Designing a minibinder against EEF1A lysine methyltransferase 2

A phenylalanine juts from a strand of the target, EEF1A lysine methyltransferase 2, at a site where aromatic side chains lie among acidic loops. Facing it is a helical minibinder of 79 residues. All complexes here are computer models, and every binding outcome is a prediction drawn from them.

Target sequence: MASTENTHAQNNSSAPCVEDDFTPSALGTKEYWDNAYRRELETYKDIGDVGEIWFGEGSMRRVIQWMQKQNIPLHVAILDIGMGNGVFLVELAKQGFTNLTGIDYSIASVELTRSILEGEDLTDIKVQEQDFLSLSPELKGFDMCIDKGTFDAISLSPEGQEMSKQRYVTSLRAALKPHGHFVITSCNWTKEQLLKIFSPGFDLVQELPTPRFQFAGVTGNSVTSLVLRKHS

Starting binder: SRIAEHRRRKAEAMAAEGRYQAKATAEREGLPGLTDEMIDDYARYLRENAEEINPLNFRKILMLLIQPGRENTAALAAQ

That phenylalanine is the target's F215, and the binder's Y42, Y45, I61 and L65 gather around it. The beginning of binder helix 3 lies against target L27, W54 and F55, while helix 1 forms salt bridges with target D46 and D49. Each mutant is made from, and compared with, the best design so far, called the template.

What does Y42F do in helix 2? The mutant ranks higher and becomes the template. Either ring rests on target F215, but without the hydroxyl the binder shifts: its M38 reaches target A216, and its D41 touches F215 and hydrogen-bonds to the A216 backbone. The benefit may come from this closer seating of the helix.

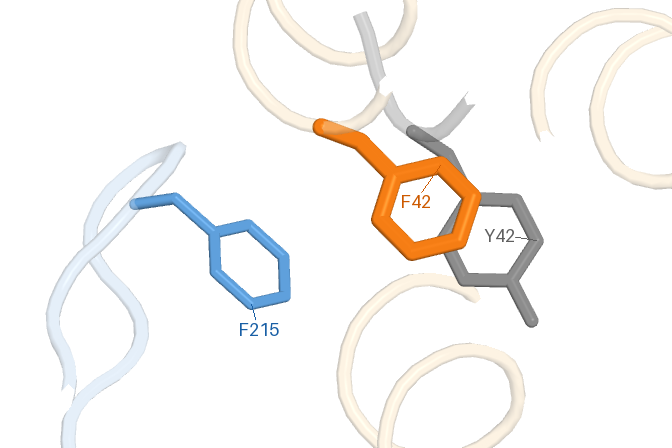
Y42F beside target F215, with the old side chain gray, the new one orange and the target's residues blue. The close-ups each come from a single predicted structure, whose polar contacts are dashed; the text counts only contacts that most of the models share.

How does P55G fare at the start of helix 3? Predicted affinity hardly moves, and the template stays. Proline lies against target L27 and W54, whereas glycine only grazes L27. The binder resettles with its I61 against target F213, which may offset the loss.

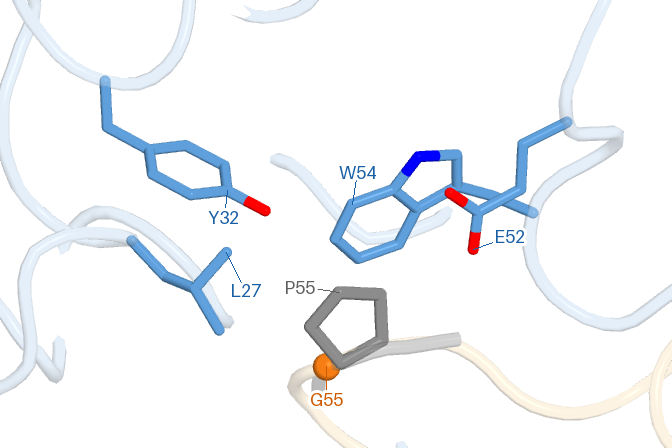
P55G with target L27, Y32, E52 and W54.

What about P68D, farther along helix 3? It ranks about level and is not kept. Aspartate leans on target V218 as proline does, suggesting that this contact does not require the proline ring.

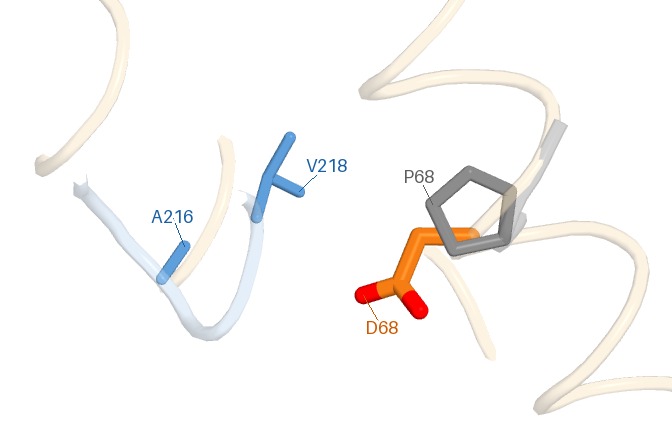
P68D near target A216 and V218.

What happens when helix 3 takes L56P and R59K together? The pair comes out behind in the prediction. Proline keeps leucine's contacts with target L27 and W54 but trades D152 for C187, and lysine loses arginine's faint touch on target F22 and L156. The binder moves, pulling its P55 off target L27 and its P68 off V218. Proline may fill leucine's space poorly, though the two mutations cannot be judged separately.

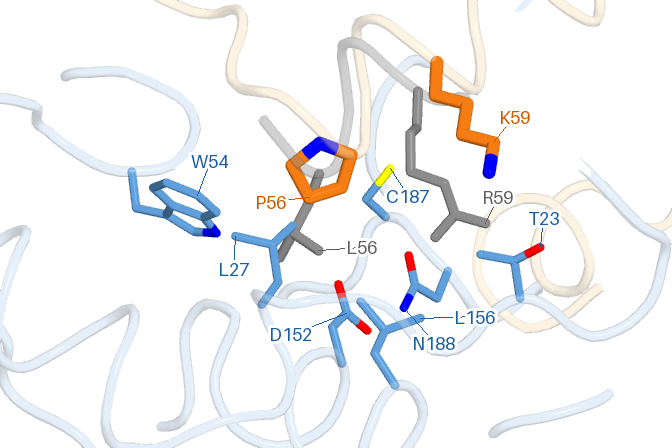
L56P and R59K among target L27, W54, D152, L156 and C187.

How does N54I affect the loop before helix 3? Predicted affinity decreases sharply. Asparagine sits against target W54 and F55, while the isoleucine mutant cannot be placed reliably on the target. Asparagine often caps a helix or supports a tight turn, so the loop may need it for shape even among aromatic neighbours.

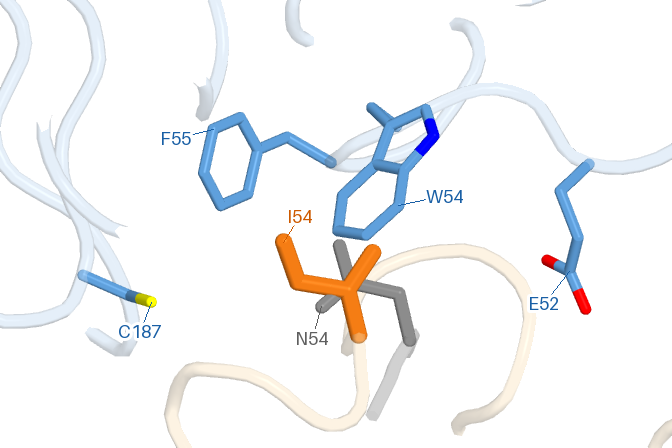
N54I with target E52, W54, F55 and C187.

What follows from F42M in helix 2? This mutant ranks far lower. The template's ring lies on target F215, but with methionine the model finds no convincing way to dock. In this template, a flexible chain may be unable to seat the helix as the rigid ring does.

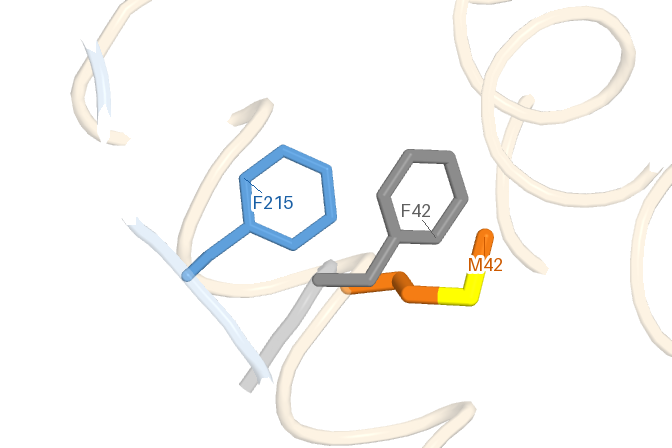
F42M laid onto the template's pose, beside target F215.

And F42S combined with Y45V, in the same helix? The modelled interface deteriorates badly. Binder F42 covers target F215 and Y45 spans F213 and F215; with both rings gone, the binder's position becomes uncertain. Serine and valine are probably too small to cover this patch, though their separate effects are unknown.

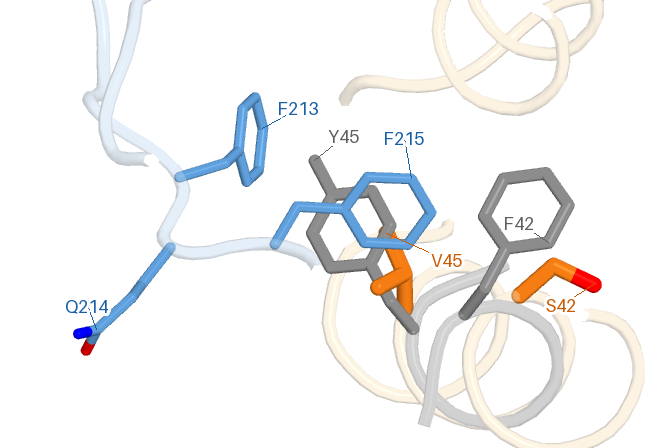
F42S and Y45V facing target F213, Q214 and F215.

Where do P55D and I61S, both in helix 3, leave the design? It ranks about the same, so neither is adopted. Aspartate keeps target L27, gives up W54 and hydrogen-bonds to Y32. Serine still meets target F215, as isoleucine does. Binder L56 gains target C187, and L64 replaces P68 against target V218, so the exchanges may roughly cancel.

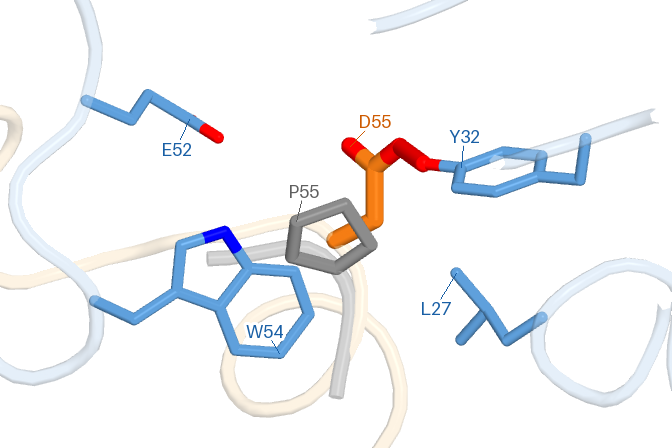
P55D with target L27, Y32, E52 and W54.

What is the effect of L56E in helix 3? It comes out far behind in the prediction. Leucine nestles among target L27, W54 and D152, and the glutamate mutant has no dependable docked position. Burying a negative charge beside hydrophobic groups and an aspartate is a likely cause.

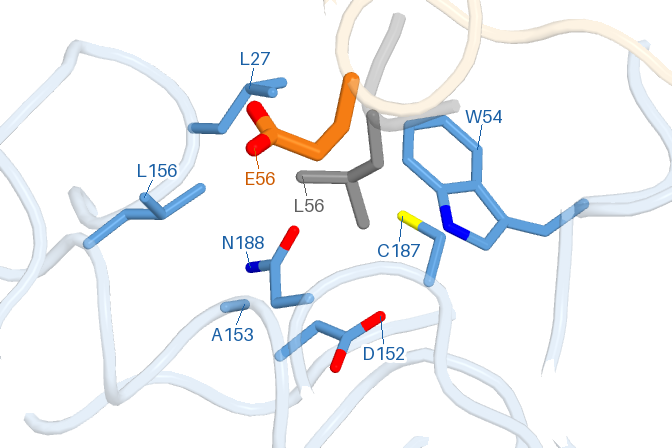
L56E among target L27, W54, D152 and A153.

How do M63R and P68K perform in helix 3? Predicted affinity increases, and both join the template. Methionine has no lasting partner, but arginine reaches target E19 and forms a salt bridge with D21. Lysine keeps proline's contact with target V218 and adds G217, while binder K60 gains a hydrogen bond to the target's C187 backbone. Positive charge plausibly suits the acidic loop around D21, although either mutation could carry the gain.

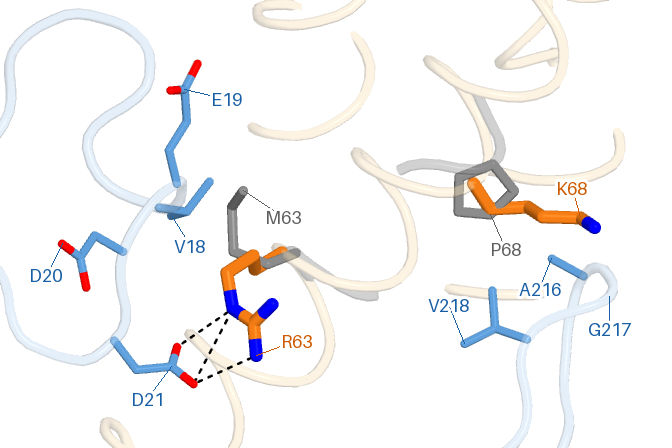
M63R and P68K with target E19, D21, G217 and V218.

What does L62A change in helix 3? The ranking is essentially unmoved, and leucine stays. Alanine cannot hold leucine's contact with target V18. Binder K60 also loses its bond to target C187 and R63 its contact with E19, while I61 gains target F213. The V18 contact appears dispensable here.

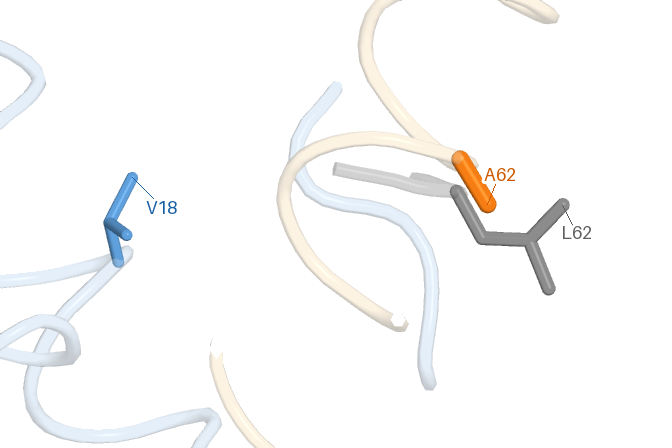
L62A beside target V18.

What comes of pairing R7A in helix 1 with L64M in helix 3? The prediction is close to a tie, leaving the template as it is. Alanine gives up the salt bridge to target D49, and methionine covers target F213 and V218 just as leucine does. That bridge may contribute little, as is common for exposed charge pairs.

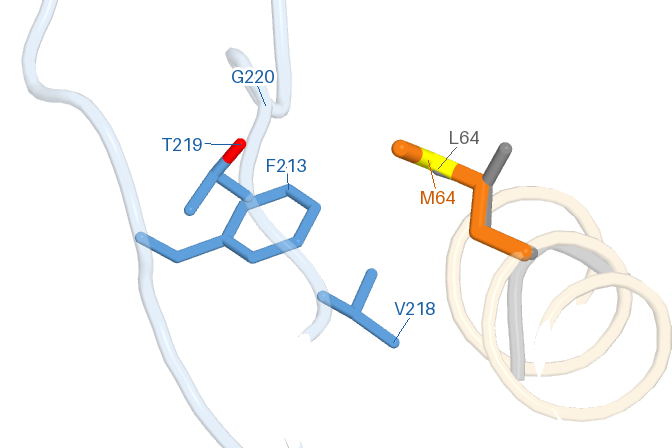
L64M against target F213 and V218.

Does P32T, in a binder loop, make a difference? Predicted affinity holds about steady, and the mutation is set aside. Neither proline nor threonine has a consistent contact with the target.

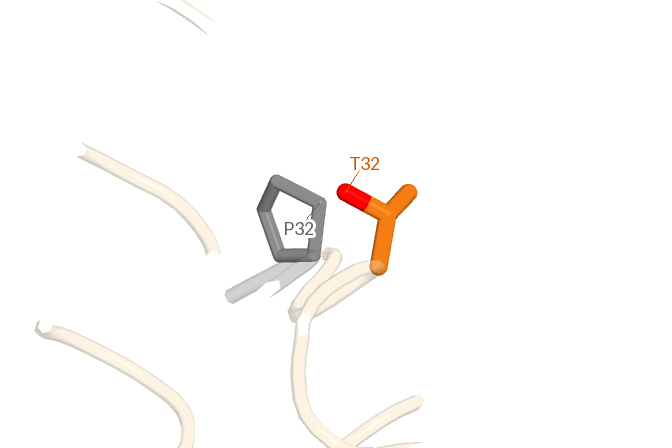
P32T, with no target residue near enough to draw.

What happens when F42M in helix 2 is paired with N57L in helix 3? The modelled interface improves, and both are carried forward. Methionine takes the ring's place on target F215. Leucine keeps asparagine's contact with target F55 and exchanges C187 for S222. Binder E52 now makes a backbone-to-backbone hydrogen bond with target F55 and touches G56, and binder K10 forms a salt bridge with target E40. In return, binder I3, N54 and P55 lose target G48, F55 and W54, respectively.

Since F42M alone ranks far lower in an earlier template, its effect evidently depends on its surroundings. L57, or the R63 and K68 acquired in between, may steady the binder enough to accommodate it.

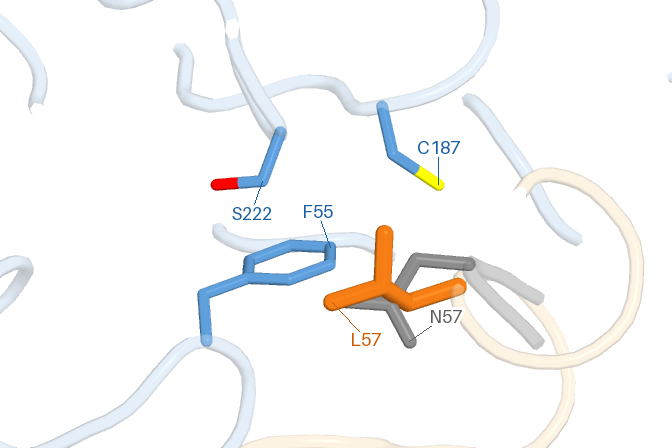
N57L with target F55, C187 and S222.

How does helix 3 respond to I61Y? The mutant comes out far ahead in the prediction and becomes the template. Isoleucine touches only target F215, whereas tyrosine spans F213 and F215 and hydrogen-bonds to S222, which binder L57 no longer touches. The larger ring probably fills the space beside the target's phenylalanines more completely.

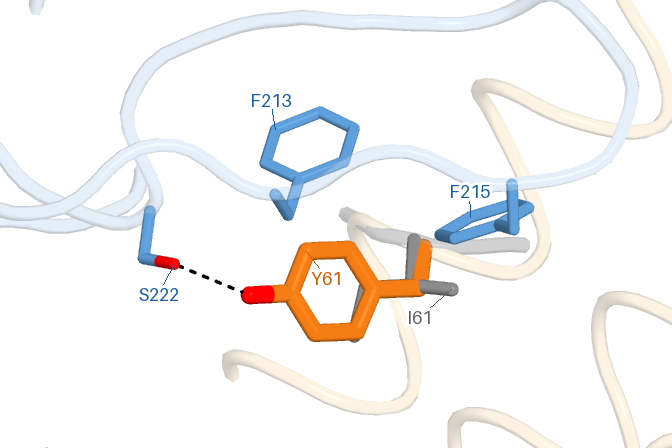
I61Y among target F213, F215 and S222.

What do R59A and K60E do together in helix 3? Predicted affinity decreases steeply. In the template, R59 forms a salt bridge with target E19 and hydrogen-bonds to the backbone of D20, D21 and T23; alanine merely brushes target L27. Binder K60 bonds to the backbone of target C187, N221 and S222, while glutamate only rests against C187. The binder shifts, losing the K10 salt bridge and the backbone bond to target F55, and its E51 ends up near the like-charged target E57. Removing positive hydrogen-bond donors is the likely cause, with each mutation's share unresolved.

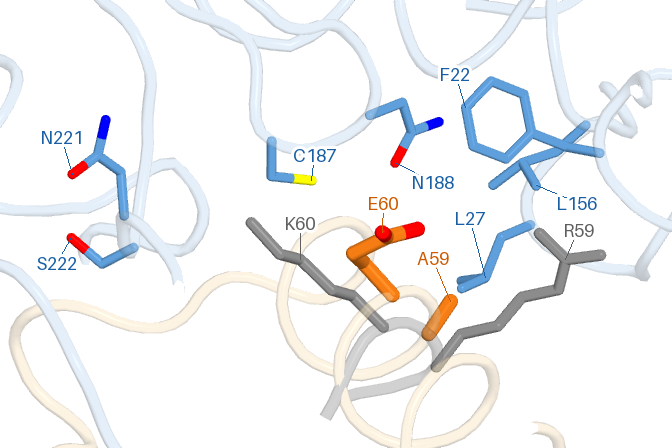
R59A and K60E with target F22, L27, C187, N221 and S222.

How about L31I in a loop, together with Y45F in helix 2? The mutant ranks roughly even with the template, which is retained. Position 31 has no regular target partner either way. Phenylalanine covers target F213 and F215 as tyrosine does, so the ring seems to matter more than its hydroxyl.

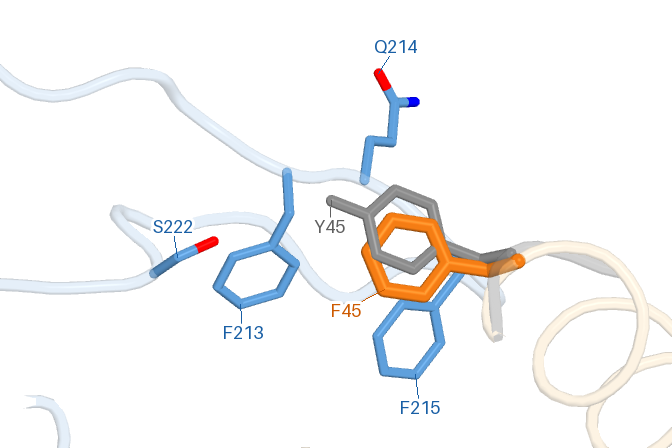
Y45F facing target F213 and F215.

What results from E51G in helix 2 and Y61F in helix 3? Predicted affinity is little changed, and neither is kept. Glycine preserves glutamate's backbone hydrogen bond to target I53, which needs no side chain. Phenylalanine stays on target F213 and F215 but loses the bond to S222, which binder L57 touches again. This suggests that the advantage of I61Y lies mainly in its ring.

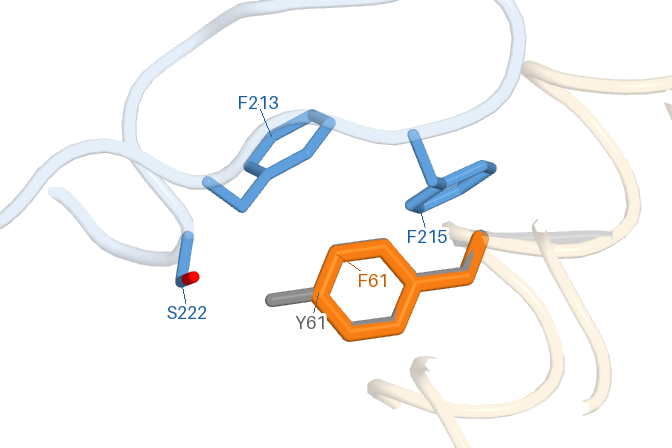
Y61F with target F213, F215 and S222.

The best design overall carries Y42M, N57L, I61Y, M63R and P68K. It ranks far higher than the start, and its interface is modelled with confidence.

Its sequence: SRIAEHRRRKAEAMAAEGRYQAKATAEREGLPGLTDEMIDDMARYLRENAEEINPLLFRKYLRLLIQKGRENTAALAAQ

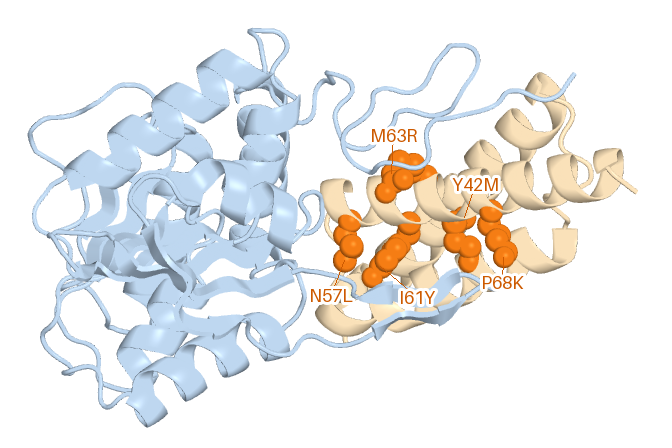
The whole final complex, with the target pale blue, the binder pale orange and the side chains that differ from the start as orange spheres.

The predictions favor a binder that covers target F213 and F215 with aromatic rings at positions 45 and 61, with hydroxyls apparently optional, supported by hydrophobic side chains at 42, 64 and 65. Phenylalanine suits position 42, while methionine fares well there only in designs that also carry L57, R63 and K68. Near target W54, the models prefer asparagine at binder position 54 and leucine at 56. They also favor positive side chains along helix 3: R59 and R63 toward the target's acidic E19 to D21 loop, and K60 toward its backbone at C187, N221 and S222.

Binder positions 7, 31, 32, 51, 55 and 62 appear more forgiving. The changes to avoid, by these predictions, are isoleucine at 54, a negative charge or possibly proline at 56, shrinking 42 and 45 together, and stripping the positive charges from 59 and 60.